Side-chain recognition between a minibinder and a gamma carbonic anhydrase family protein

The starting design is a helical binder of 70 residues that meets its target, a gamma carbonic anhydrase family protein, mainly through its third and fourth helices.

Target sequence: MKEPKLQTLKFKKIPYKGKSPQIESIFIAPNCFLIGDVILKEGTSIWFGTTCRGDTSTCEVGEGSAVHEHCFVESSIIGTNTLLSHGVIAHKCQIGNNVIVGIGARVIDGAKIGDNTLIGAGALILPNTQIPPNSIVVGKGKIIRKTQEEDLVYIRESVHKVKEKAKILNDALKQRTS

Starting design: GEEEEMKEVLKEFGEVFASPDASVEKVMKKVEELKKKFPGNKNARRLFGLLESTNDVEEQYQLFLLFHIQ

Folding the sequences together gives this model.
């Protein structure tokens, strides 16, 4: 019996109940797991240690969005140009366009986060919470003010910066395997 | 340049928030100090605006951390 070959580290696409991930991402880290009905739109990046699951319902990440390290995204619809920061859990929720979800925040079943919103680090967005567009949110869904143009610029620049880093890392990974 | 200034701004607030006696008063005192030191820094102004939006030091910290994901 031959010993198993050393595998090149690559992200795992795992079919579930007849559905397989559909991927148009610019970067997916090699230690990610994508299970079932997962749709990753053009320009997306999925960072190290992240799991995306579409086993209960569709898990979609919209165009240009980034899911940073060690996130868990299950059966959730994530809009365009949105950043889920390190360690975010998005569980059966909807998150709009042009949103930053801060480090370690939790967005739980039935929650809906409107467009152009900033969610503070560690926030816990309780089930079925409806956050209107243009919000700055802390704590357990407390809206402290509306986003202004300067906040929207910050969101766009942050997402762009992550996208540029994703391109660099993708190129670096290709050179190591070519 | 503005990026080096912003690194110093983030470091200074990090020290305030890491202190066991962190408070809104100390955060706002630092805001006023840094406004004078870096009056033209756009990213710092954005952070100052967020910190001024609340009267709770823990909420200030949650907003400050948004600027650490870059």
């Amino acid at each position: 019996m031959k010993e198993p070959k050393l595998q090149t580290l690559k992200f795992k696409k795992i079919p579930y109940k007849g559905k397989s991930p559909q991927i148009e991402s610019i970067f997916i880290a090699p230690n990610c797991f994508l299970i079932g009905d997962v749709i990753l739109k053009e320009g997306t990046s999925i960072w190290f240690g992240t799991t995306c699951r579409g086993d209960t319902s569709t898990c979609e990440v919209g165009e240009g969005s980034a899911v940073h390290e060690h996130c868990f995204v299950e059966s959730s619809i994530i809009g365009t140009n949105t950043l889920l920061s390190h360690g975010v859990i998005a569980h059966k929720c909807q998150i709009g366009n042009n949103v930053i979800v801060g480090i370690g925040a939790r967005v739980i079943d039935g929650a809906k986060i409107g467009d152009n919103t900033l969610i503070g680090a560690g926030a816990l967005i309780l089930p079925n919470t409806q956050i209107p567009p243009n919000s700055i949110v802390v704590g357990k869904g407390k809206i402290i003010r509306k986003t202004q143009e300067e906040d929207l610029v910050y969101i766009r620049e942050s997402v762009h910066k992550v996208k540029e880093k994703a391109k660099i890392l993708n190129d670096a990974l290709k050179q190591r395997t070519s | 340049g503005e990026e080096e200034e912003m690194k110093e701004v983030l470091k200074e607030f990090g020290e305030v928030f890491a202190s066991p006696d962190a408070s809104v008063e100390k955060v706002m005192k630092k805001v006023e100090e840094l406004k004078k030191k870096f009056p033209g820094n756009k990213n710092a102004r954005r952070l100052f605006g967020l910190l001024e939006s609340t009267n709770d030091v823990e909420e200030q910290y949650q907003l400050f951390l948004l600027f650490h994901i870059q």

The binder's fourth helix lies against the target's strands and loops, from Val138 and Lys142 across Leu118 and Ala121, and reaches Tyr154 on a target helix. The binder's third helix flanks it, touching the target's Ile136, Arg145, Val153 and Glu157. All structures and binding effects described here come from computer modelling, not measurement. Each variant carries substitutions in the binder and is compared with the current lead, initially the starting design.

1. The first variant combines L50F and E59F. Binder Leu50 rests on target Ile136, while Glu59 lies against target Val138 and forms a salt bridge with Lys142. Predicted binding is about the same, and the starting design stays. Phe50 extends to the target's Leu118 and Tyr154, and Phe59 covers Val138, Gly139 and Lys142. Added nonpolar contact may offset the lost charge pair.

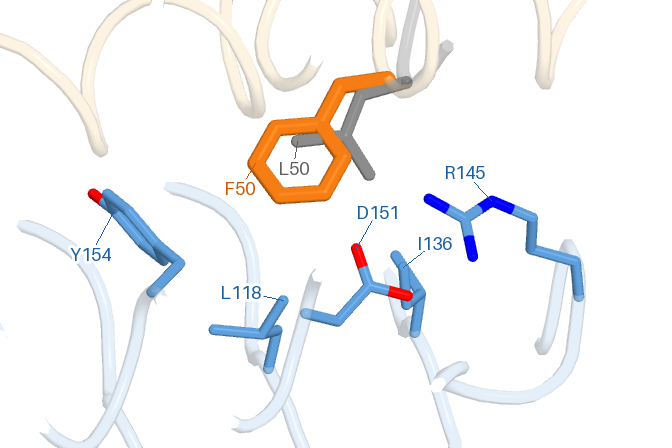
L50F near target Leu118, Ile136 and Tyr154, with the old side chain gray, the new one orange and target residues blue. The close-ups each come from a single predicted structure, whose polar contacts are dashed; the text goes by what most predictions agree on, which may be fewer bonds.

2. S53E replaces a serine hydrogen-bonded to target Arg145, and E59Q neutralizes the partner of target Lys142. The variant is predicted to bind worse, with no reliable placement on the target. Although glutamate could in principle pair with Arg145, it may fit poorly there, or the missing charge at 59 may be responsible.

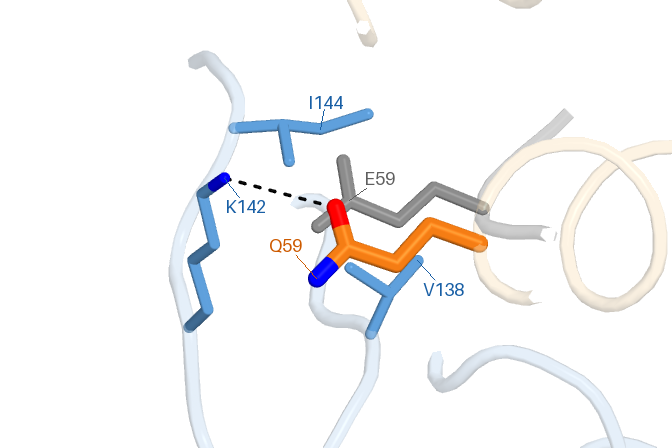
E59Q beside target Val138, Lys142 and Ile144.

3. Three substitutions come together: S53P at the contact with target Arg145, L63I against target Val138 and Ile144, and L65N beside target Ala121. The model predicts worse binding and leaves the orientation uncertain. Proline lacks the amide hydrogen that a helix needs, and isoleucine branches nearer the backbone than leucine, so either could disturb the fit.

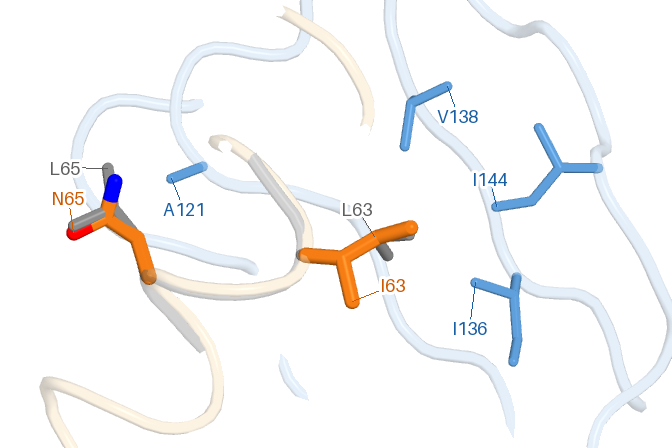
L63I and L65N with target Ala121, Ile136, Val138 and Ile144.

4. E59Q, at the salt bridge to target Lys142, now accompanies L66F and F67Y. Binder Leu66 touches target Leu118 and makes a backbone hydrogen bond with Tyr154, against which Phe67 also rests. Binding is predicted to be worse, and no dependable complex emerges. Crowding at 66, the added hydroxyl and the lost charge are all possible causes.

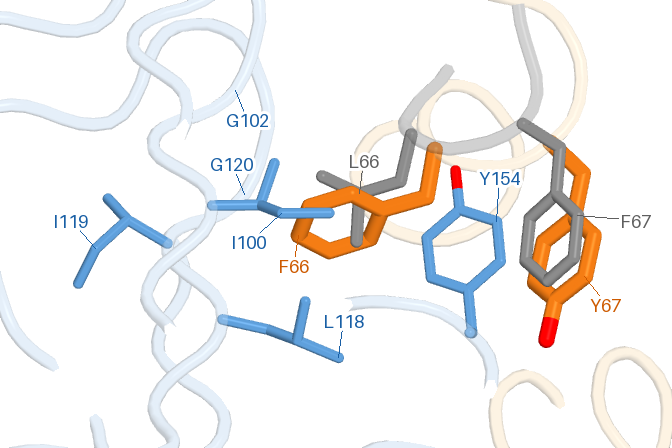
L66F and F67Y near target Ile100, Leu118, Gly120 and Tyr154.

5. Q62I alone replaces a glutamine that lies over target Gly120 and Val138, hydrogen-bonds to the backbone of Gly139, and pairs its own backbone with that of Ala121. This variant is predicted to bind worse and has no well-defined position. The target's exposed backbone probably needs a polar partner, which isoleucine's side chain cannot supply.

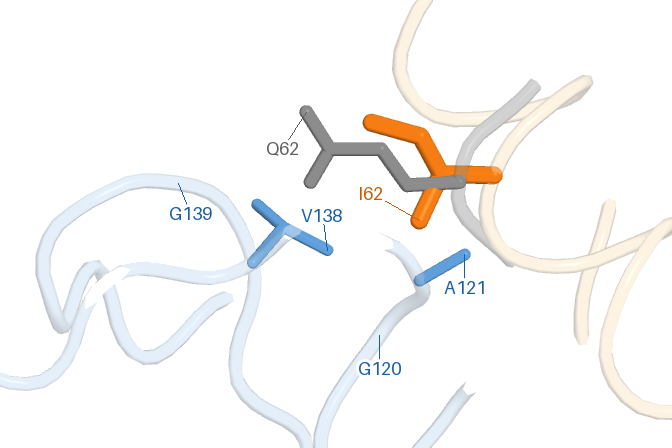
Q62I beside target Gly120, Ala121, Val138 and Gly139.

6. G49N adds a side chain where the binder only grazes target Arg145, and L65G removes one that rests on target Ala121. The pair is predicted to bind better and becomes the current lead. Asn49 still just brushes Arg145, and Gly65 hardly meets target Ile103 and Ala121, but binder Leu66 gains contact with Gly120. Removing bulk may let the helix settle closer, although Asn49 could also contribute.

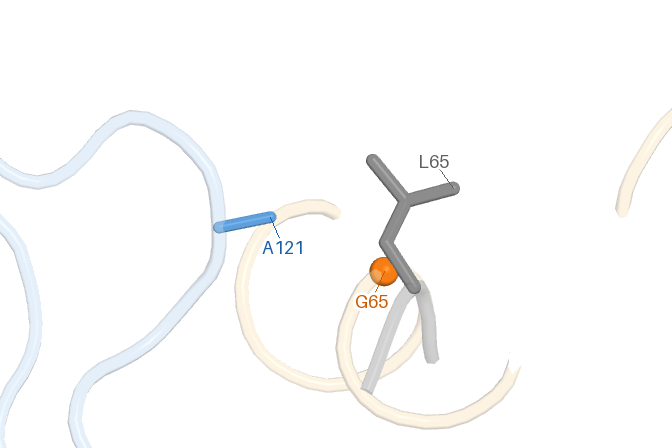
L65G next to target Ala121.

7. N43Q lengthens a residue at the fringe of target Tyr154, E59L removes the charge facing target Lys142, and L66M alters the contact with target Leu118 and Gly120. Predicted binding is far worse, with no trustworthy arrangement of the two proteins. Flexible methionine may fill the site less well than leucine, perhaps compounding the loss of the salt bridge.

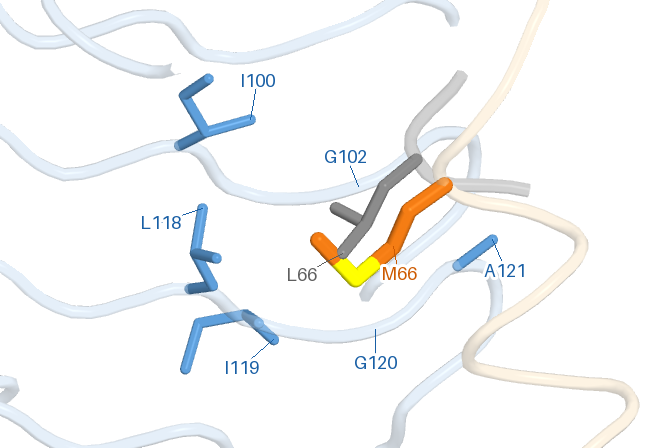
L66M among target Ile100, Leu118, Gly120 and Ala121.

8. S53G removes the hydroxyl bonded to target Arg145, and E59R reverses the charge beside target Lys142. With them comes I69L, in a binder loop residue lying on target Leu83, Ser85, Ile100 and Ile103. The variant is predicted to bind far worse and cannot be placed with confidence. Repulsion between Arg59 and Lys142 is plausible, though the other substitutions may share the blame.

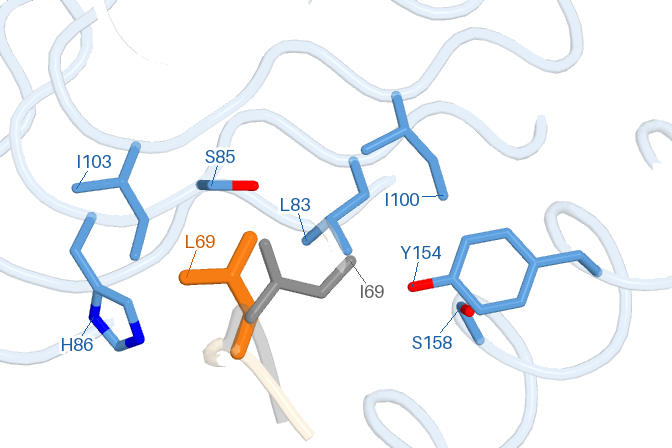
I69L near target Leu83, Ser85, Ile100 and Ile103.

9. This variant carries G65A, F67M and H68Y. Binder Gly65 skims target Ile103 and Ala121, Phe67 rests on Tyr154, and the binder's His68 skims target His86 and Ile103. The prediction is for worse binding. Met67 keeps the Tyr154 contact, and Ala65 and Tyr68 touch the target only lightly. Binder Ile69 gains contacts with target Ser85 and Tyr154, but Leu66 leaves Leu118 and Gly120, and Arg46 leaves Tyr154. Even a methyl group at 65 may hold the helix away, though its effect is not isolated.

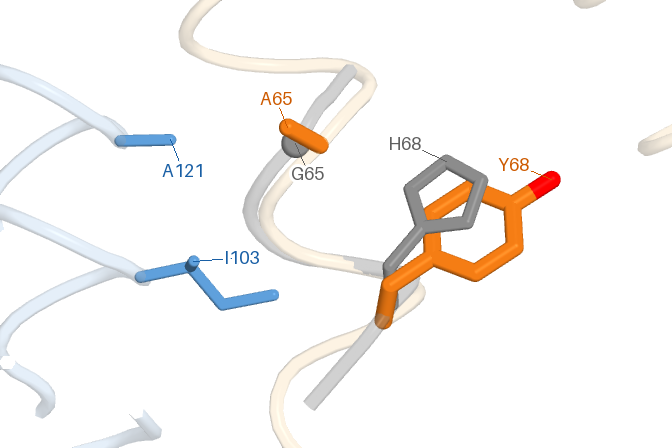
H68Y and G65A with target Ile103 and Ala121.

10. R46V shortens a third-helix arginine that, in the current lead, lies on target Glu150 and Tyr154 and forms salt bridges with Glu150 and Glu157. The variant is predicted to bind better and takes over as the current lead. Val46 keeps the packing on Glu150 and Tyr154, and binder Asn43 now meets Tyr154, while Ser53 loses its hydrogen bond to target Arg145. A compact nonpolar group apparently serves better here than exposed salt bridges, which must compete with water.

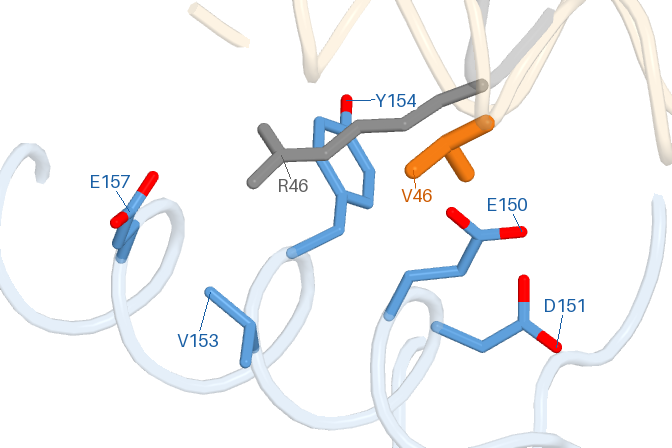
R46V facing target Glu150, Tyr154 and Glu157.

11. L63W puts the largest aromatic side chain in place of the leucine against target Val138 and Ile144. Far worse binding is predicted, and the binder finds no convincing position. The space against these strand residues is probably too tight for an indole ring.

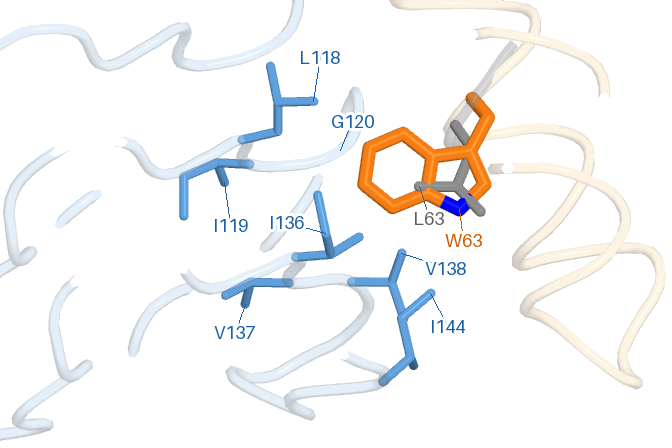
L63W against target Ile136, Val138 and Ile144.

12. R45K changes a residue that lightly touches target Glu150, and L66W enlarges the leucine over target Leu118 and Gly120. Together they are predicted to bind far worse. Lys45 makes no lasting contact, while Trp66 touches target Ile100, Leu118 and Tyr154 but loses Gly120 and the backbone hydrogen bond to Tyr154. Binder Ser53 regains its bond to target Arg145, and Asn49 loses one to Glu150. The large ring likely shifts the helix from its seat.

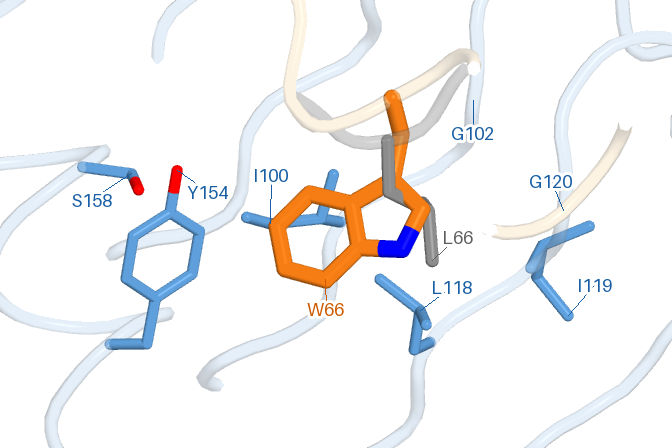
L66W among target Ile100, Leu118, Gly120 and Tyr154.

13. Q62L removes the amide bonded to target Gly139, L63F enlarges the residue on target Val138 and Ile144, and I69L reshapes the contact with target Leu83, Ser85 and Ile100. The combination is predicted to bind far worse, and its placement is unreliable. This agrees with the single substitutions at 62 and 63, which suggest a need for polarity at the first and limited room at the second.

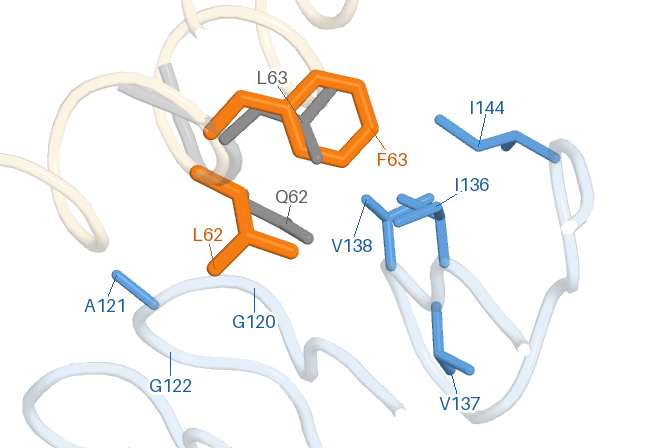
Q62L and L63F near target Gly120, Ala121, Val138 and Ile144, with the variant laid onto the earlier design's pose.

14. Q70I replaces the binder's last residue, which hydrogen-bonds to target Ser158 and Lys161 and, through its backbone, to Lys165. Predicted binding hardly changes, and the current lead is retained. Ile70 simply rests on Ser158. Hydrogen bonds at a mobile chain end are probably worth little.

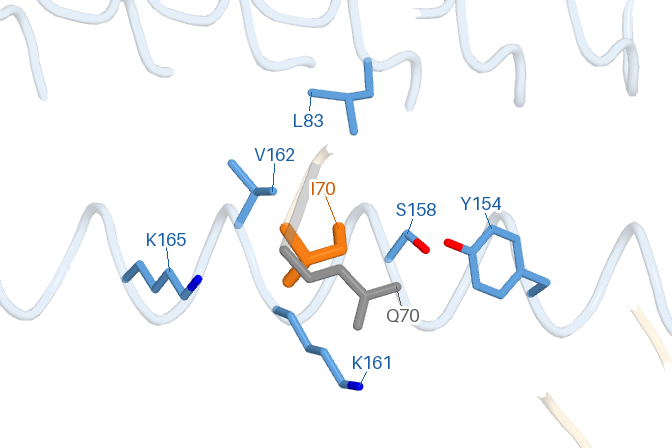
Q70I near target Ser158, Lys161 and Lys165.

15. K7R lies in the first helix, without regular target contact. It is joined by E59D, which shortens the acid facing target Val138 and Lys142, and H68F, at the light contact with target His86 and Ile103. This variant is predicted to bind better, and all three substitutions pass into the current lead. Asp59 keeps the salt bridge, Phe68 remains peripheral, and Arg7 stays clear. Binder Ile69 gains contact with Tyr154 and a backbone hydrogen bond to the target's His68. A better seated tail may explain the gain, but no single substitution can be credited.

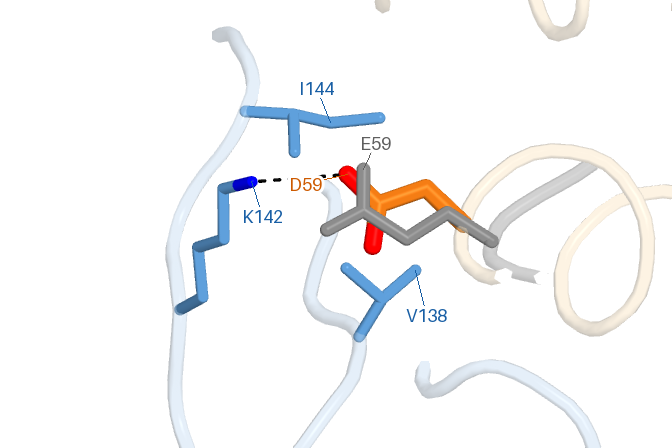
E59D beside target Val138, Lys142 and Ile144.

16. G1S alters the binder's free first residue, V46R restores arginine against target Glu150 and Tyr154, and G65L restores leucine where glycine skims target Ile103 and Ala121. The model predicts far worse binding. Ser1 remains unengaged, Arg46 pairs with Glu157, and Leu65 rests on Ala121. Binder Ser53 and Ile69 recover contacts with target Arg145 and Ile103, but Asn43 leaves Tyr154 and Leu66 leaves Leu118 and Gly120. Bulk at 46 and 65 again seems to cost neighbouring residues their packing.

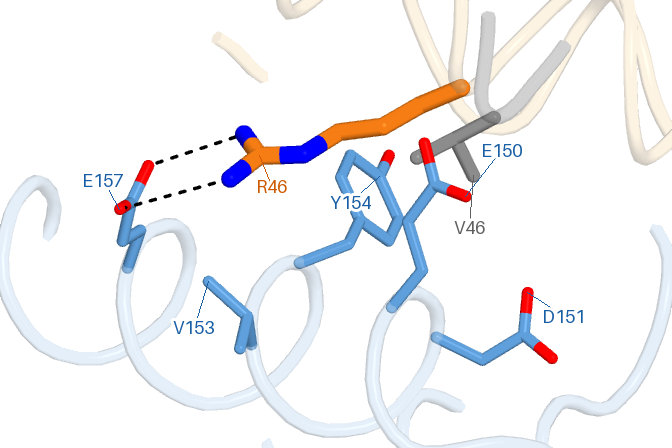
V46R facing target Glu150, Tyr154 and Glu157.

17. D59R reverses the charge at target Lys142, F67G removes the ring on target Tyr154, and F68A trims the residue near target His86 and Ile103. Binding is predicted to be far worse, with no settled orientation. Charge repulsion, lost aromatic packing and a helix loosened by glycine could each contribute.

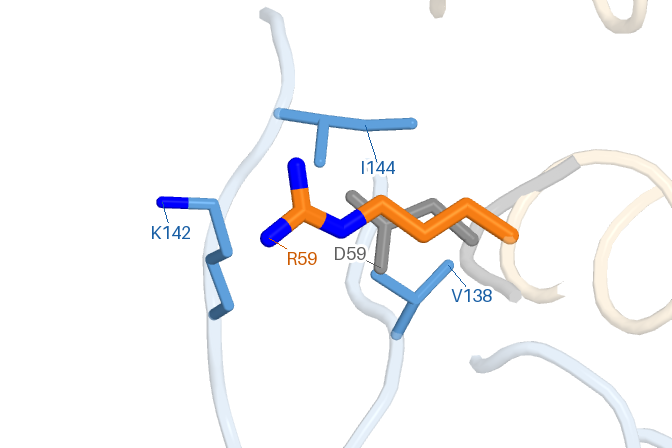
D59R beside target Val138, Lys142 and Ile144.

18. F67R alone exchanges the ring on target Tyr154 for a long, charged side chain. It is predicted to bind far worse. Arg67 still touches Tyr154, but binder Asn43 no longer does, and binder Lys42 loses a salt bridge to target Glu157. Phenylalanine probably supports the surrounding interface in a way that arginine cannot.

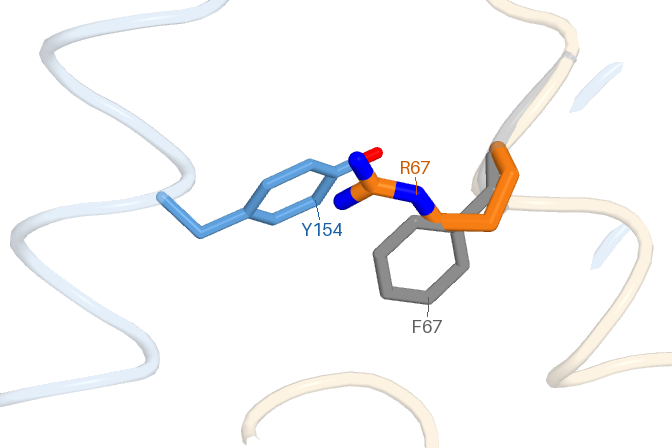
F67R against target Tyr154.

The best design is variant 15, which carries K7R, R46V, G49N, E59D, L65G and H68F. It is predicted to bind far better than the starting design, and its interface is modelled with confidence.

Final design: GEEEEMREVLKEFGEVFASPDASVEKVMKKVEELKKKFPGNKNARVLFNLLESTNDVEDQYQLFGLFFIQ

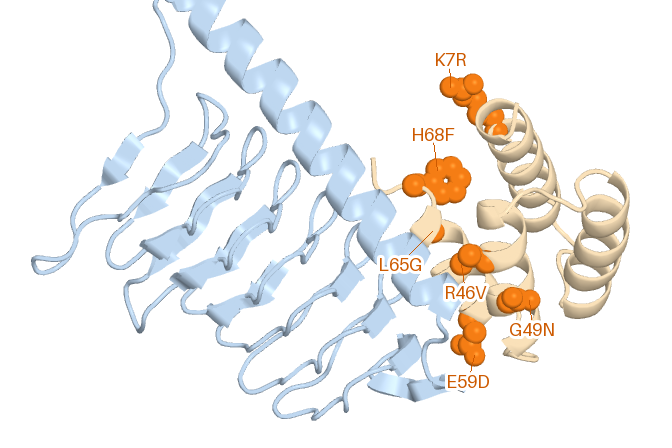
The whole final complex, with the target pale blue, the binder pale orange and the side chains that differ from the start as orange spheres.

Against this target, the predictions favor a closely seated fourth helix. Binder Gln62 supplies a polar group to the target backbone at Gly139. Leucines at 63 and 66 cover the target's Val138, Ile144, Leu118 and Gly120, while Phe67 and a compact Val46 meet target Tyr154. The best design also has glycine at 65, an acid at 59 facing target Lys142, and Ile69 on target Leu83 and Ile100, although these were tested only in combinations, and phenylalanine at 59 is tolerated alongside L50F. Position 70 appears permissive. The predictions argue against nonpolar replacements at 62, large rings at 63 or 66, and arginine at 46 or 67, and less directly against bulk at 65 or positive charge at 59.